These notes follow an antibody Fv, a paired heavy-chain and light-chain variable region, posed against a phospholipase D-like domain-containing protein from Parachlamydia acanthamoebae. Every structure and every outcome here is computed, not measured in a laboratory. Residue numbers simply count along each chain.

Target sequence: MIELIDDAKSSIKVAMNVWSYKDISRALVRAKQRGVDVQIITIQSNKLQEAIAILTSGGIPIKWSESHYKWMLVDDYTFVNGSPN

Starting design: VH: DVQLQESGPSLVKPSQTLSLTCSVTGDSVSVKAFSWIRKFPGNRLEYMGYVAGNGKTSYNPSLKSRISITRDTSKNQYYLDLNSVTTEDTATYYCANLGLQYWGQGTLVTVSA VL: DIVLTQSPATLSVTPGNSVSLSCRASQSIYTDLHWYQQKSHESPRLLIKAASYRDSGIPSRFSGSGSGTDFTLSINSVETEDFGMYFCQQLHDDLYTFGGGTKLEIK

Predicted starting complex, target first:
Amino acid sequence: MIELIDDAKSSIKVAMNVWSYKDISRALVRAKQRGVDVQIITIQSNKLQEAIAILTSGGIPIKWSESHYKWMLVDDYTFVNGSPN
Amino acid sequence: DVQLQESGPSLVKPSQTLSLTCSVTGDSVSVKAFSWIRKFPGNRLEYMGYVAGNGKTSYNPSLKSRISITRDTSKNQYYLDLNSVTTEDTATYYCANLGLQYWGQGTLVTVSA
Amino acid sequence: DIVLTQSPATLSVTPGNSVSLSCRASQSIYTDLHWYQQKSHESPRLLIKAASYRDSGIPSRFSGSGSGTDFTLSINSVETEDFGMYFCQQLHDDLYTFGGGTKLEIK
């Protein structure tokens, strides 16, 4: 998953409700830093506060949701569904 | 350790272009995104915009007609140009990373005839 | 634009006492709020991320709370090094905005 994020050229849209992997959040910040359009959809949870802090401190706004989806779409082509990281 | 330092003139005349440089050490403007922020007299802070590692920019809509943020990756610097300044543009100007975690020391620019 | 309103504008405190600073948002920003300290002649210093997460190296006497529209920065047992300006900043959208600040001063 991190390699896919690091290879992204134009956009990443992510819906996740498990952010225990700080490395995924850091990879998304790297993508934002290089100019990729990064959209995050996640839920409010105390378990996620560190990951949310990494994302927002990295300049990535959060679209908040009540839904517990797990998916990622990279550059409008590569779709990943339900993969644990 | 990331260090950011602003440089440029401390006085600019009305109607001219305000031009500032941010020198970056410990990080790369070709990989990371960097911001400009200003603080007016009276302690009001305003986010101005950023330039990303690929050169993409994002600007505060209130400044979009007057602002340009550019970079020189060979010097590891990025720049602010603010056109057609007035005395209302008098402020302390800061460079910072995108998420505003690391700030430069700031430079006061006075716009006065 | 998302407007952040900080209160009070000035807060006088004797060192050793505790204080709370308020920041209110014009719309829900969930937990997308940072707190900054700025002392005289210094640049802003990040204190609290995402409403409640202390930045590395920030003393535990600083804490943040709240979500939605109402946020609080608390300082337990204020020390003389703590006085200065405190700003909240929203990160809910790409157009970051700041509160007008609260000046914390020694009584």
């Amino acid at each position: 998953m991190i390699e896919l994020i690091d290879d992204a050229k134009s956009s990443i849209k992510v819906a996740m409700n498990v952010w225990s992997y700080k490395d995924i959040s850091r990879a998304l910040v790297r993508a934002k830093q290089r100019g990729v359009d990064v959209q995050i959809i996640t839920i409010q949870s105390n378990k996620l506060q560190e990951a949310i802090a990494i994302l927002t401190s990295g300049g990535i706004p959060i679209k908040w949701s009540e839904s517990h989806y797990k998916w990622m779409l990279v550059d409008d082509y590569t779709f990943v569904n339900g993969s644990p990281n | 350790d990331v260090q950011l330092q602003e440089s440029g003139p401390s006085l600019v005349k009305p109607s001219q272009t305000l031009s500032l440089t941010c020198s970056v050490t410990g990080d790369s403007v070709s990989v990371k995104a960097f911001s400009w922020i200003r603080k007016f007299p009276g302690n009001r802070l305003e986010y101005m915009g950023y330039v990303a590692g690929n050169g993409k920019t994002s600007y505060n809509p209130s400044l979009k007609s007057r602002i340009s943020i550019t970079r020189d990756t060979s010097k590891n610097q990025y720049y602010l140009d603010l056109n057609s300044v007035t005395t209302e543009d008098t402020a302390t100007y800061y460079c910072a990373n995108l998420g505003l975690q690391y700030w430069g020391q700031g430079t006061l620019v006075t716009v006065s005839a | 634009d998302i407007v952040l309103t900080q209160s009070p504008a000035t807060l006088s405190v004797t060192p050793g006492n505790s204080v709370s600073l308020s920041c209110r948002a014009s719309q829900s920003i969930y937990t997308d709020l940072h707190w900054y300290q700025q002392k005289s002649h210094e640049s802003p210093r990040l204190l609290i991320k995402a409403a409640s997460y202390r930045d590395s190296g920030i003393p535990s006497r600083f804490s943040g709370s709240g979500s939605g529209t109402d946020f609080t920065l608390s300082i337990n047992s204020v020390e003389t090094e703590d006085f200065g300006m405190y700003f909240c900043q929203q990160l809910h959208d790409d157009l970051y905005t700041f509160g007008g600040g609260t000046k914390l001063e020694i009584k």

In the starting pose, the heavy chain lies along target K32 to G35. CDR-H1 (K32, A33) and CDR-H2 (G53, N54) reach Q33 and R34, largely through backbone hydrogen bonds, while L98 in CDR-H3 packs against K32 and G59. The light chain covers the rest: Y30 and D32 in CDR-L1 meet W64, A50 and Y53 in CDR-L2 meet the helix around A53, L91 in CDR-L3 touches T56, and D94 forms a salt bridge with K32. Each trial changes two residues of the current lead.

## Trial 1: light-chain Y53->R + Y96->S

This pair is predicted to impair binding severely, so the starting design remains the current lead. Y53, in CDR-L2, packs on target E50 and A53; Y96, in CDR-L3, only grazes G59. The model gives no trustworthy pose for the variant, so the contacts cannot say which substitution does the harm.

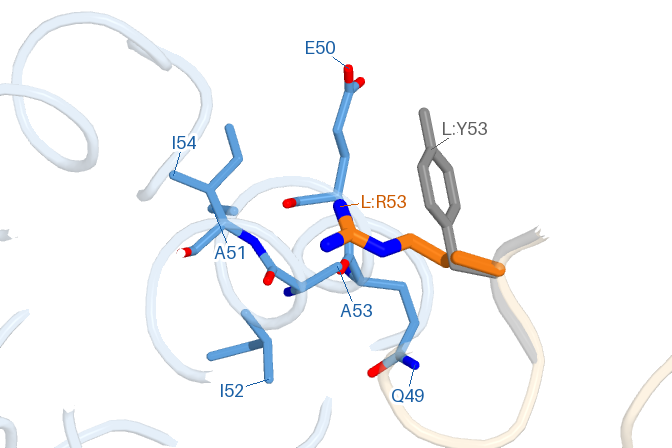
Light-chain Y53->R laid onto the earlier design's pose, near target Q49, E50 and A53; the old side chain is gray, the new one orange and the target blue. In every panel, a dashed line is a polar contact in that particular model; the discussion ignores those that don't recur across predictions.

## Trial 2: light-chain L91->I + Y96->F

The pair is predicted to improve binding, and it becomes the current lead. Both residues sit in CDR-L3. I91 keeps the old contact with target T56 and adds G59, which F96 now packs on as well. Nearby, light-chain H34 and K49 pick up T56 and S57. A likely reason is that nonpolar side chains suit this small patch, though the two effects are not separated.

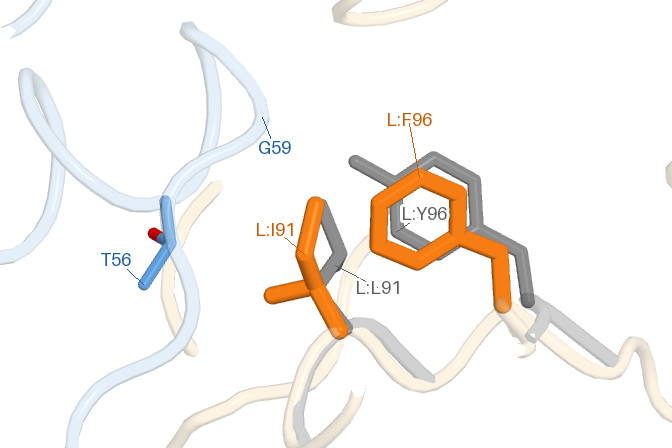
Light-chain L91->I and Y96->F beside target T56 and G59.

## Trial 3: light-chain Y53->H + I91->H

The modelled interaction gets much weaker, and the current lead stands. In that lead, Y53 hydrogen-bonds to target E50 and packs on E50 and A53, while I91 packs on T56 and G59. Histidine is more polar than either residue it replaces, which may suit I91's spot poorly. With no reliable pose, that remains a guess.

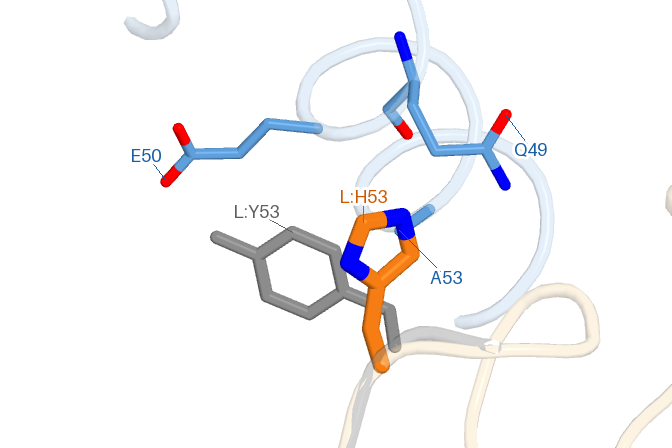
Light-chain Y53->H laid onto the earlier design's pose, near target Q49, E50 and A53.

## Trial 4: light-chain Y30->H + D93->S

This double substitution is predicted to destabilize the complex strongly and is not carried forward. In CDR-L1, Y30 packs on target Q44 and W64; H30 keeps only W64. Position 93, in CDR-L3, brushes P61 before and after. Some heavy-chain contacts with Q33 and G35 also disappear. The smaller, more polar ring probably covers less of this surface, but D93->S may contribute.

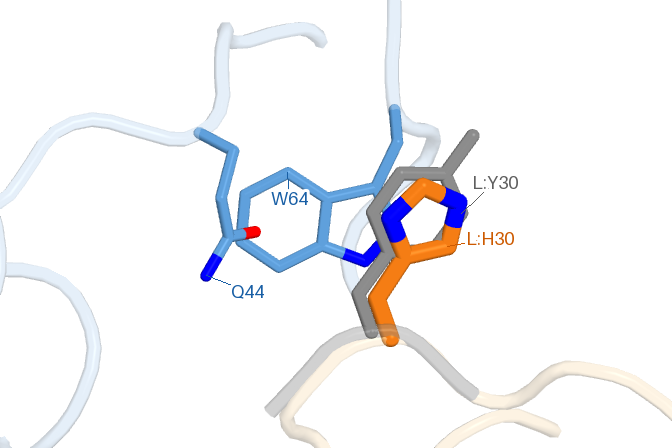
Light-chain Y30->H beside target Q44 and W64.

## Trial 5: light-chain Y30->F + T31->L

The pair is predicted to stabilize the complex, and it becomes the current lead. F30 packs on target Q44, S45, I52 and W64, a wider footprint than Y30 had. L31 turns a glancing touch into packing on Q49 and I52. Light-chain D32 gives up its hydrogen bond to W64 and packs on T56 instead, and H34 gains a hydrogen bond to T56. The added greasy surface near I52 plausibly outweighs the lost bond.

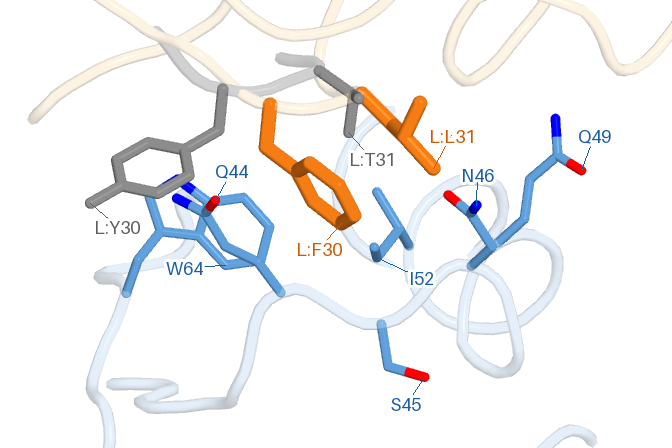
Light-chain Y30->F and T31->L beside target Q44, Q49, I52 and W64.

## Trial 6: heavy-chain L98->A + light-chain Y53->L

Binding is predicted to suffer badly, and the current lead is kept. Heavy-chain L98 packs on target K32 and G59; A98 merely grazes S57. Light-chain L53 still packs on Q49 and E50 but loses the hydrogen bond to E50. Heavy-chain Q101 also drops its hydrogen bond to the backbone of S57. Alanine is probably too small to fill leucine's place, though L53 could share the blame.

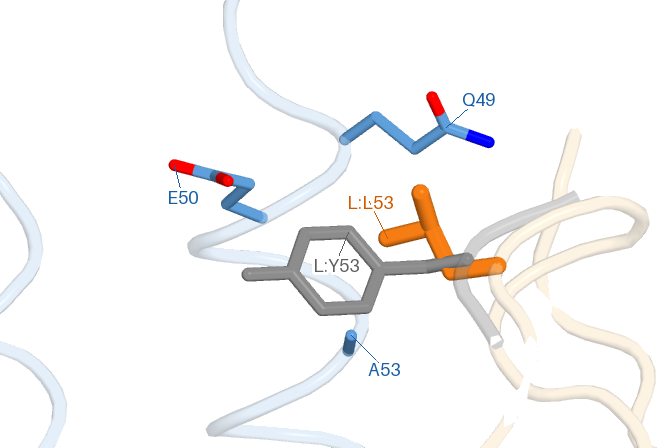
Light-chain Y53->L beside target Q49, E50 and A53.

## Trial 7: heavy-chain N54->V + light-chain K49->L

The modelled interaction becomes far weaker, leaving the current lead unchanged. In CDR-H2, N54 pairs backbone to backbone with target R34, and its side chain hydrogen-bonds to R34's backbone. V54 shows only packing on R34. Light-chain position 49, a framework residue, packs on S57 either way. Valine's side chain cannot hydrogen-bond, which fits part of the loss.

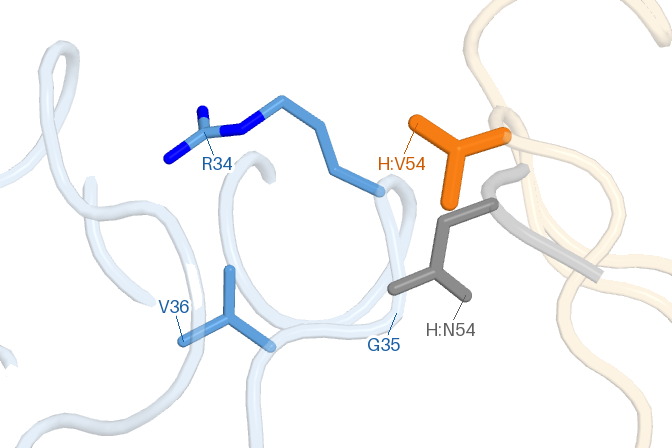
Heavy-chain N54->V beside target R34, G35 and V36.

## Trial 8: heavy-chain A52->Y + light-chain F96->Y

This combination is predicted to impair binding heavily, and the current lead holds. A52, in CDR-H2, lies lightly against target K32 to G35, and light-chain F96 lightly touches G59. A bulky tyrosine at 52 may crowd the first of these sites, but the variant has no dependable pose to confirm it.

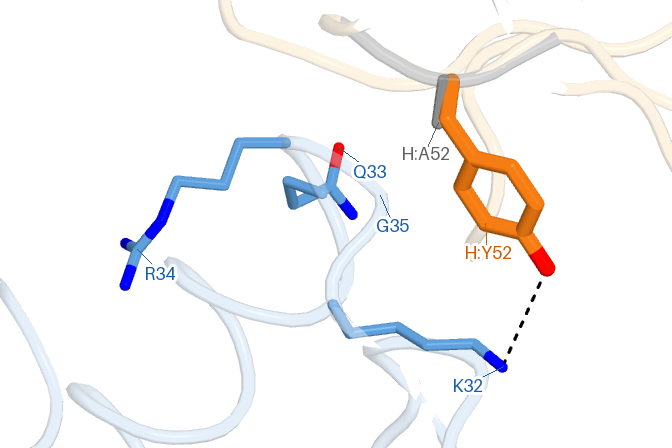
Heavy-chain A52->Y beside target K32, Q33, R34 and G35.

## Trial 9: heavy-chain Y50->W + light-chain F30->L

The complex is predicted to be much less stable, so nothing carries forward. Heavy-chain position 50, in CDR-H2, grazes target K32 with either residue. Light-chain L30 keeps W64 but loses Q44, S45 and I52. Leucine lacks the flat aromatic ring of phenylalanine, a likely reason for the smaller footprint. Heavy-chain L98 also loses G59, so the weakening is not purely local.

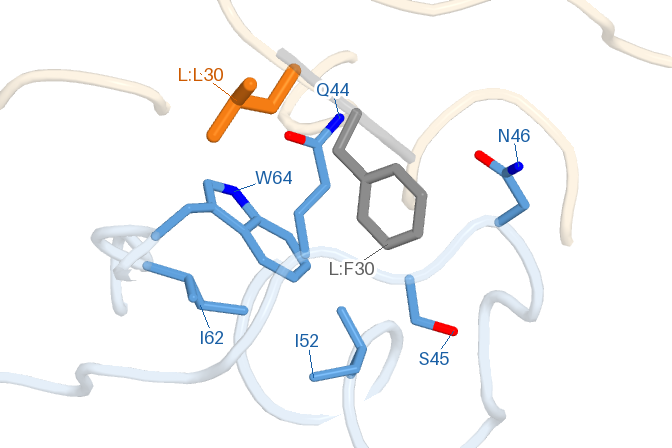
Light-chain F30->L beside target Q44, S45, I52 and W64.

## Trial 10: heavy-chain L98->R + light-chain Y53->D

Binding is predicted to drop sharply, and the current lead survives. R98 still packs on target G59 and even hydrogen-bonds to its backbone, but it places a positive charge close to K32. That repulsion is a reasonable suspect. D53 keeps A53 and loses E50. New contacts, including a salt bridge from light-chain D93 to K63, do not rescue the ranking.

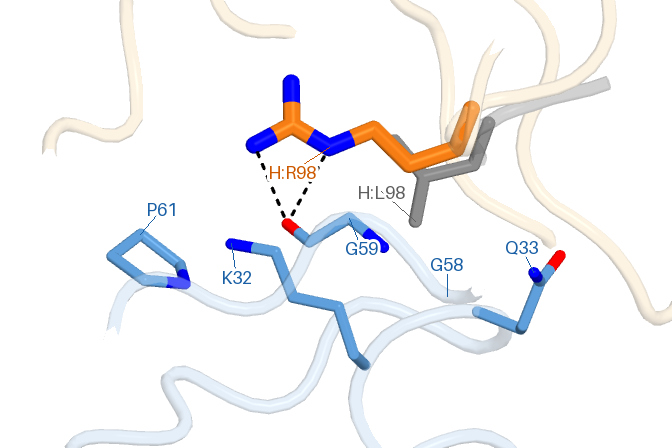
Heavy-chain L98->R beside target K32, G59 and P61.

## Trial 11: heavy-chain A52->S + light-chain F30->Y

The pair is predicted to impair binding, though less drastically than many others, and the current lead stays. S52 makes the same light touches as A52. Y30 packs only on target W64, giving up Q44, S45 and I52. Restoring a polar hydroxyl beside this partly greasy surface may explain the change, but heavy-chain K56 and L98 lose contacts too.

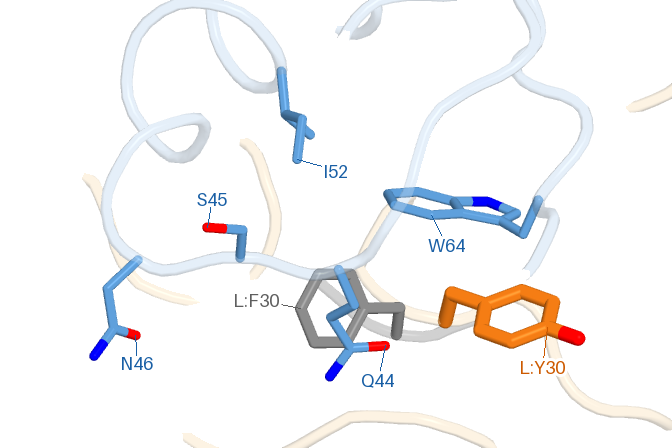
Light-chain F30->Y beside target Q44, S45, I52 and W64.

## Trial 12: light-chain I29->V + Y53->D

Predicted binding is essentially unchanged, and the current lead is retained. Position 29, in CDR-L1, grazes target W64 either way. D53 loses the hydrogen bond and packing with E50, keeping only light touches on Q49 and A53. The contacts do not explain why so little is lost; they do warn against treating Y53 as indispensable.

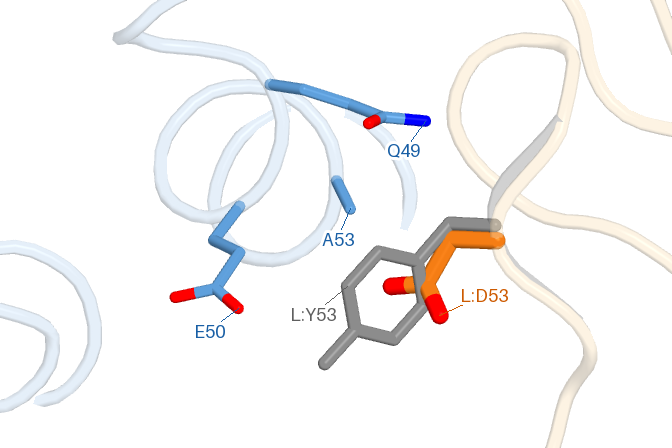
Light-chain Y53->D beside target Q49, E50 and A53.

## Trial 13: heavy-chain K56->S + light-chain Y53->T

The modelled interaction weakens greatly, and the current lead remains. Heavy-chain K56, in CDR-H2, packs on target G35, a contact that the shorter serine may not reach. Light-chain T53 is also smaller than tyrosine. Because the variant's pose is not credible, neither change can be singled out.

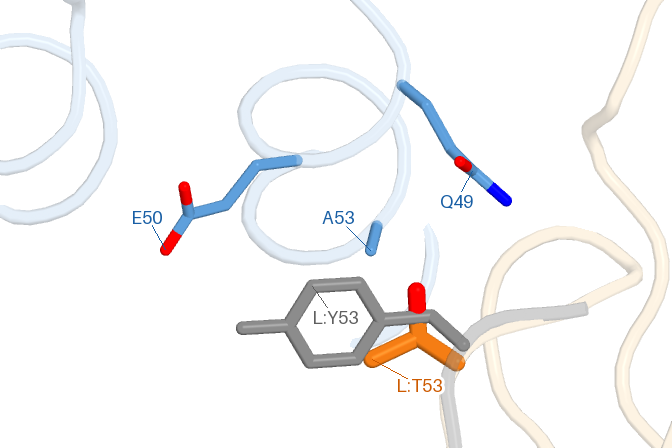
Light-chain Y53->T laid onto the earlier design's pose, near target Q49, E50 and A53.

## Trial 14: light-chain D94->L + F96->K

This pair is predicted to destabilize the complex severely, and it is set aside. D94's salt bridge with target K32 vanishes; L94 packs on P61 instead. K96 only grazes G59, as F96 did. Losing a negative charge opposite K32 is the clearest likely cost, although K96 adds a positive charge at the same time.

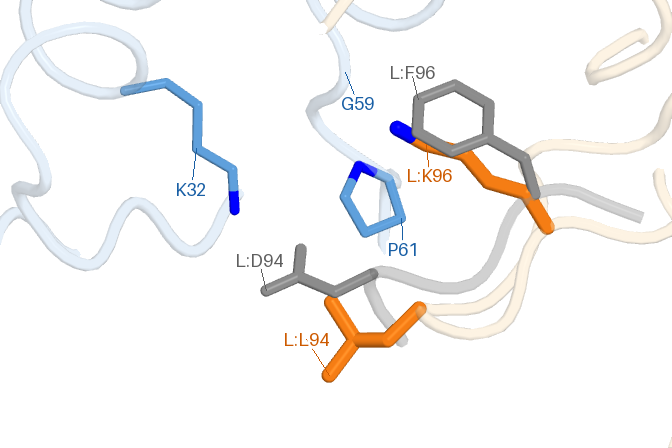
Light-chain D94->L and F96->K beside target K32, G59 and P61.

## Trial 15: heavy-chain V31->I + N54->R

The prediction barely moves, and the current lead is not replaced. I31, in CDR-H1, touches target Q33 and R34 lightly, as V31 did. R54 sits near the like charges of K9 and R34 and loses the side-chain hydrogen bond, yet keeps the backbone pairing with R34. That surviving pairing may help explain the tolerance.

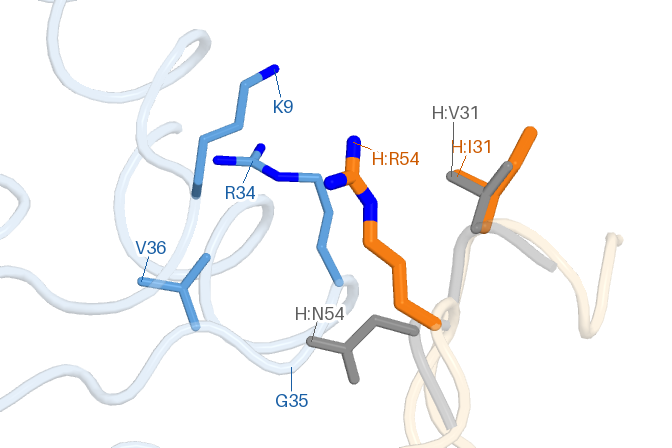
Heavy-chain V31->I and N54->R beside target K9, R34 and G35.

## The overall best

The best design is the lead set in trial 5, carrying light-chain Y30->F, T31->L, L91->I and Y96->F. It is predicted to bind far better than the start, with moderate confidence in its interface.

Final design: VH: DVQLQESGPSLVKPSQTLSLTCSVTGDSVSVKAFSWIRKFPGNRLEYMGYVAGNGKTSYNPSLKSRISITRDTSKNQYYLDLNSVTTEDTATYYCANLGLQYWGQGTLVTVSA VL: DIVLTQSPATLSVTPGNSVSLSCRASQSIFLDLHWYQQKSHESPRLLIKAASYRDSGIPSRFSGSGSGTDFTLSINSVETEDFGMYFCQQIHDDLFTFGGGTKLEIK

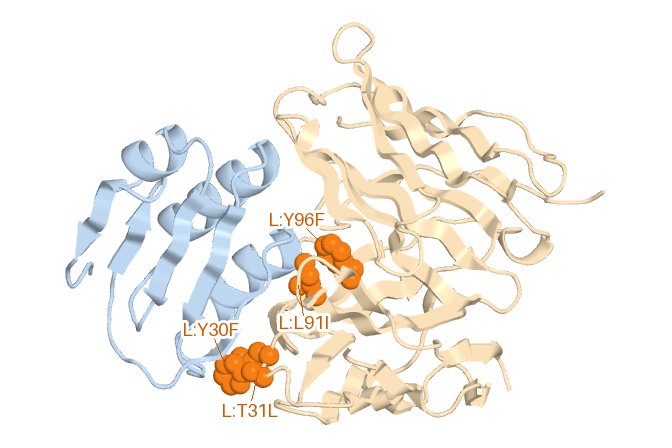
The whole final complex, with the target pale blue, the binder pale orange and the side chains that differ from the start as orange spheres.

## What this target wants from a binder

The predictions favor a nonpolar aromatic at light-chain 30, against target Q44, I52 and W64: phenylalanine outranks the versions with tyrosine, histidine or leucine, though always with a partner change. Beside it, leucine at 31 suits Q49 and I52. In CDR-L3, isoleucine at 91 and phenylalanine at 96 fit the T56 and G59 patch, and polar replacements there appear only in losing pairs.

Around target K32, the predictions favor light-chain D94 for its negative charge and heavy-chain L98 for its uncharged bulk; alanine and arginine at 98 both appear in much weaker designs. Along Q33 to G35, they favor keeping the heavy-chain backbone pairing, a small residue at 52 and lysine at 56, though none of these is tested alone.

Light-chain Y53 calls for caution. Most replacements fall in poor pairs, yet aspartate is tolerated in one. The broad advice is to avoid polar groups in the greasy patches and extra positive charge near K32, and to test paired substitutions singly before assigning credit.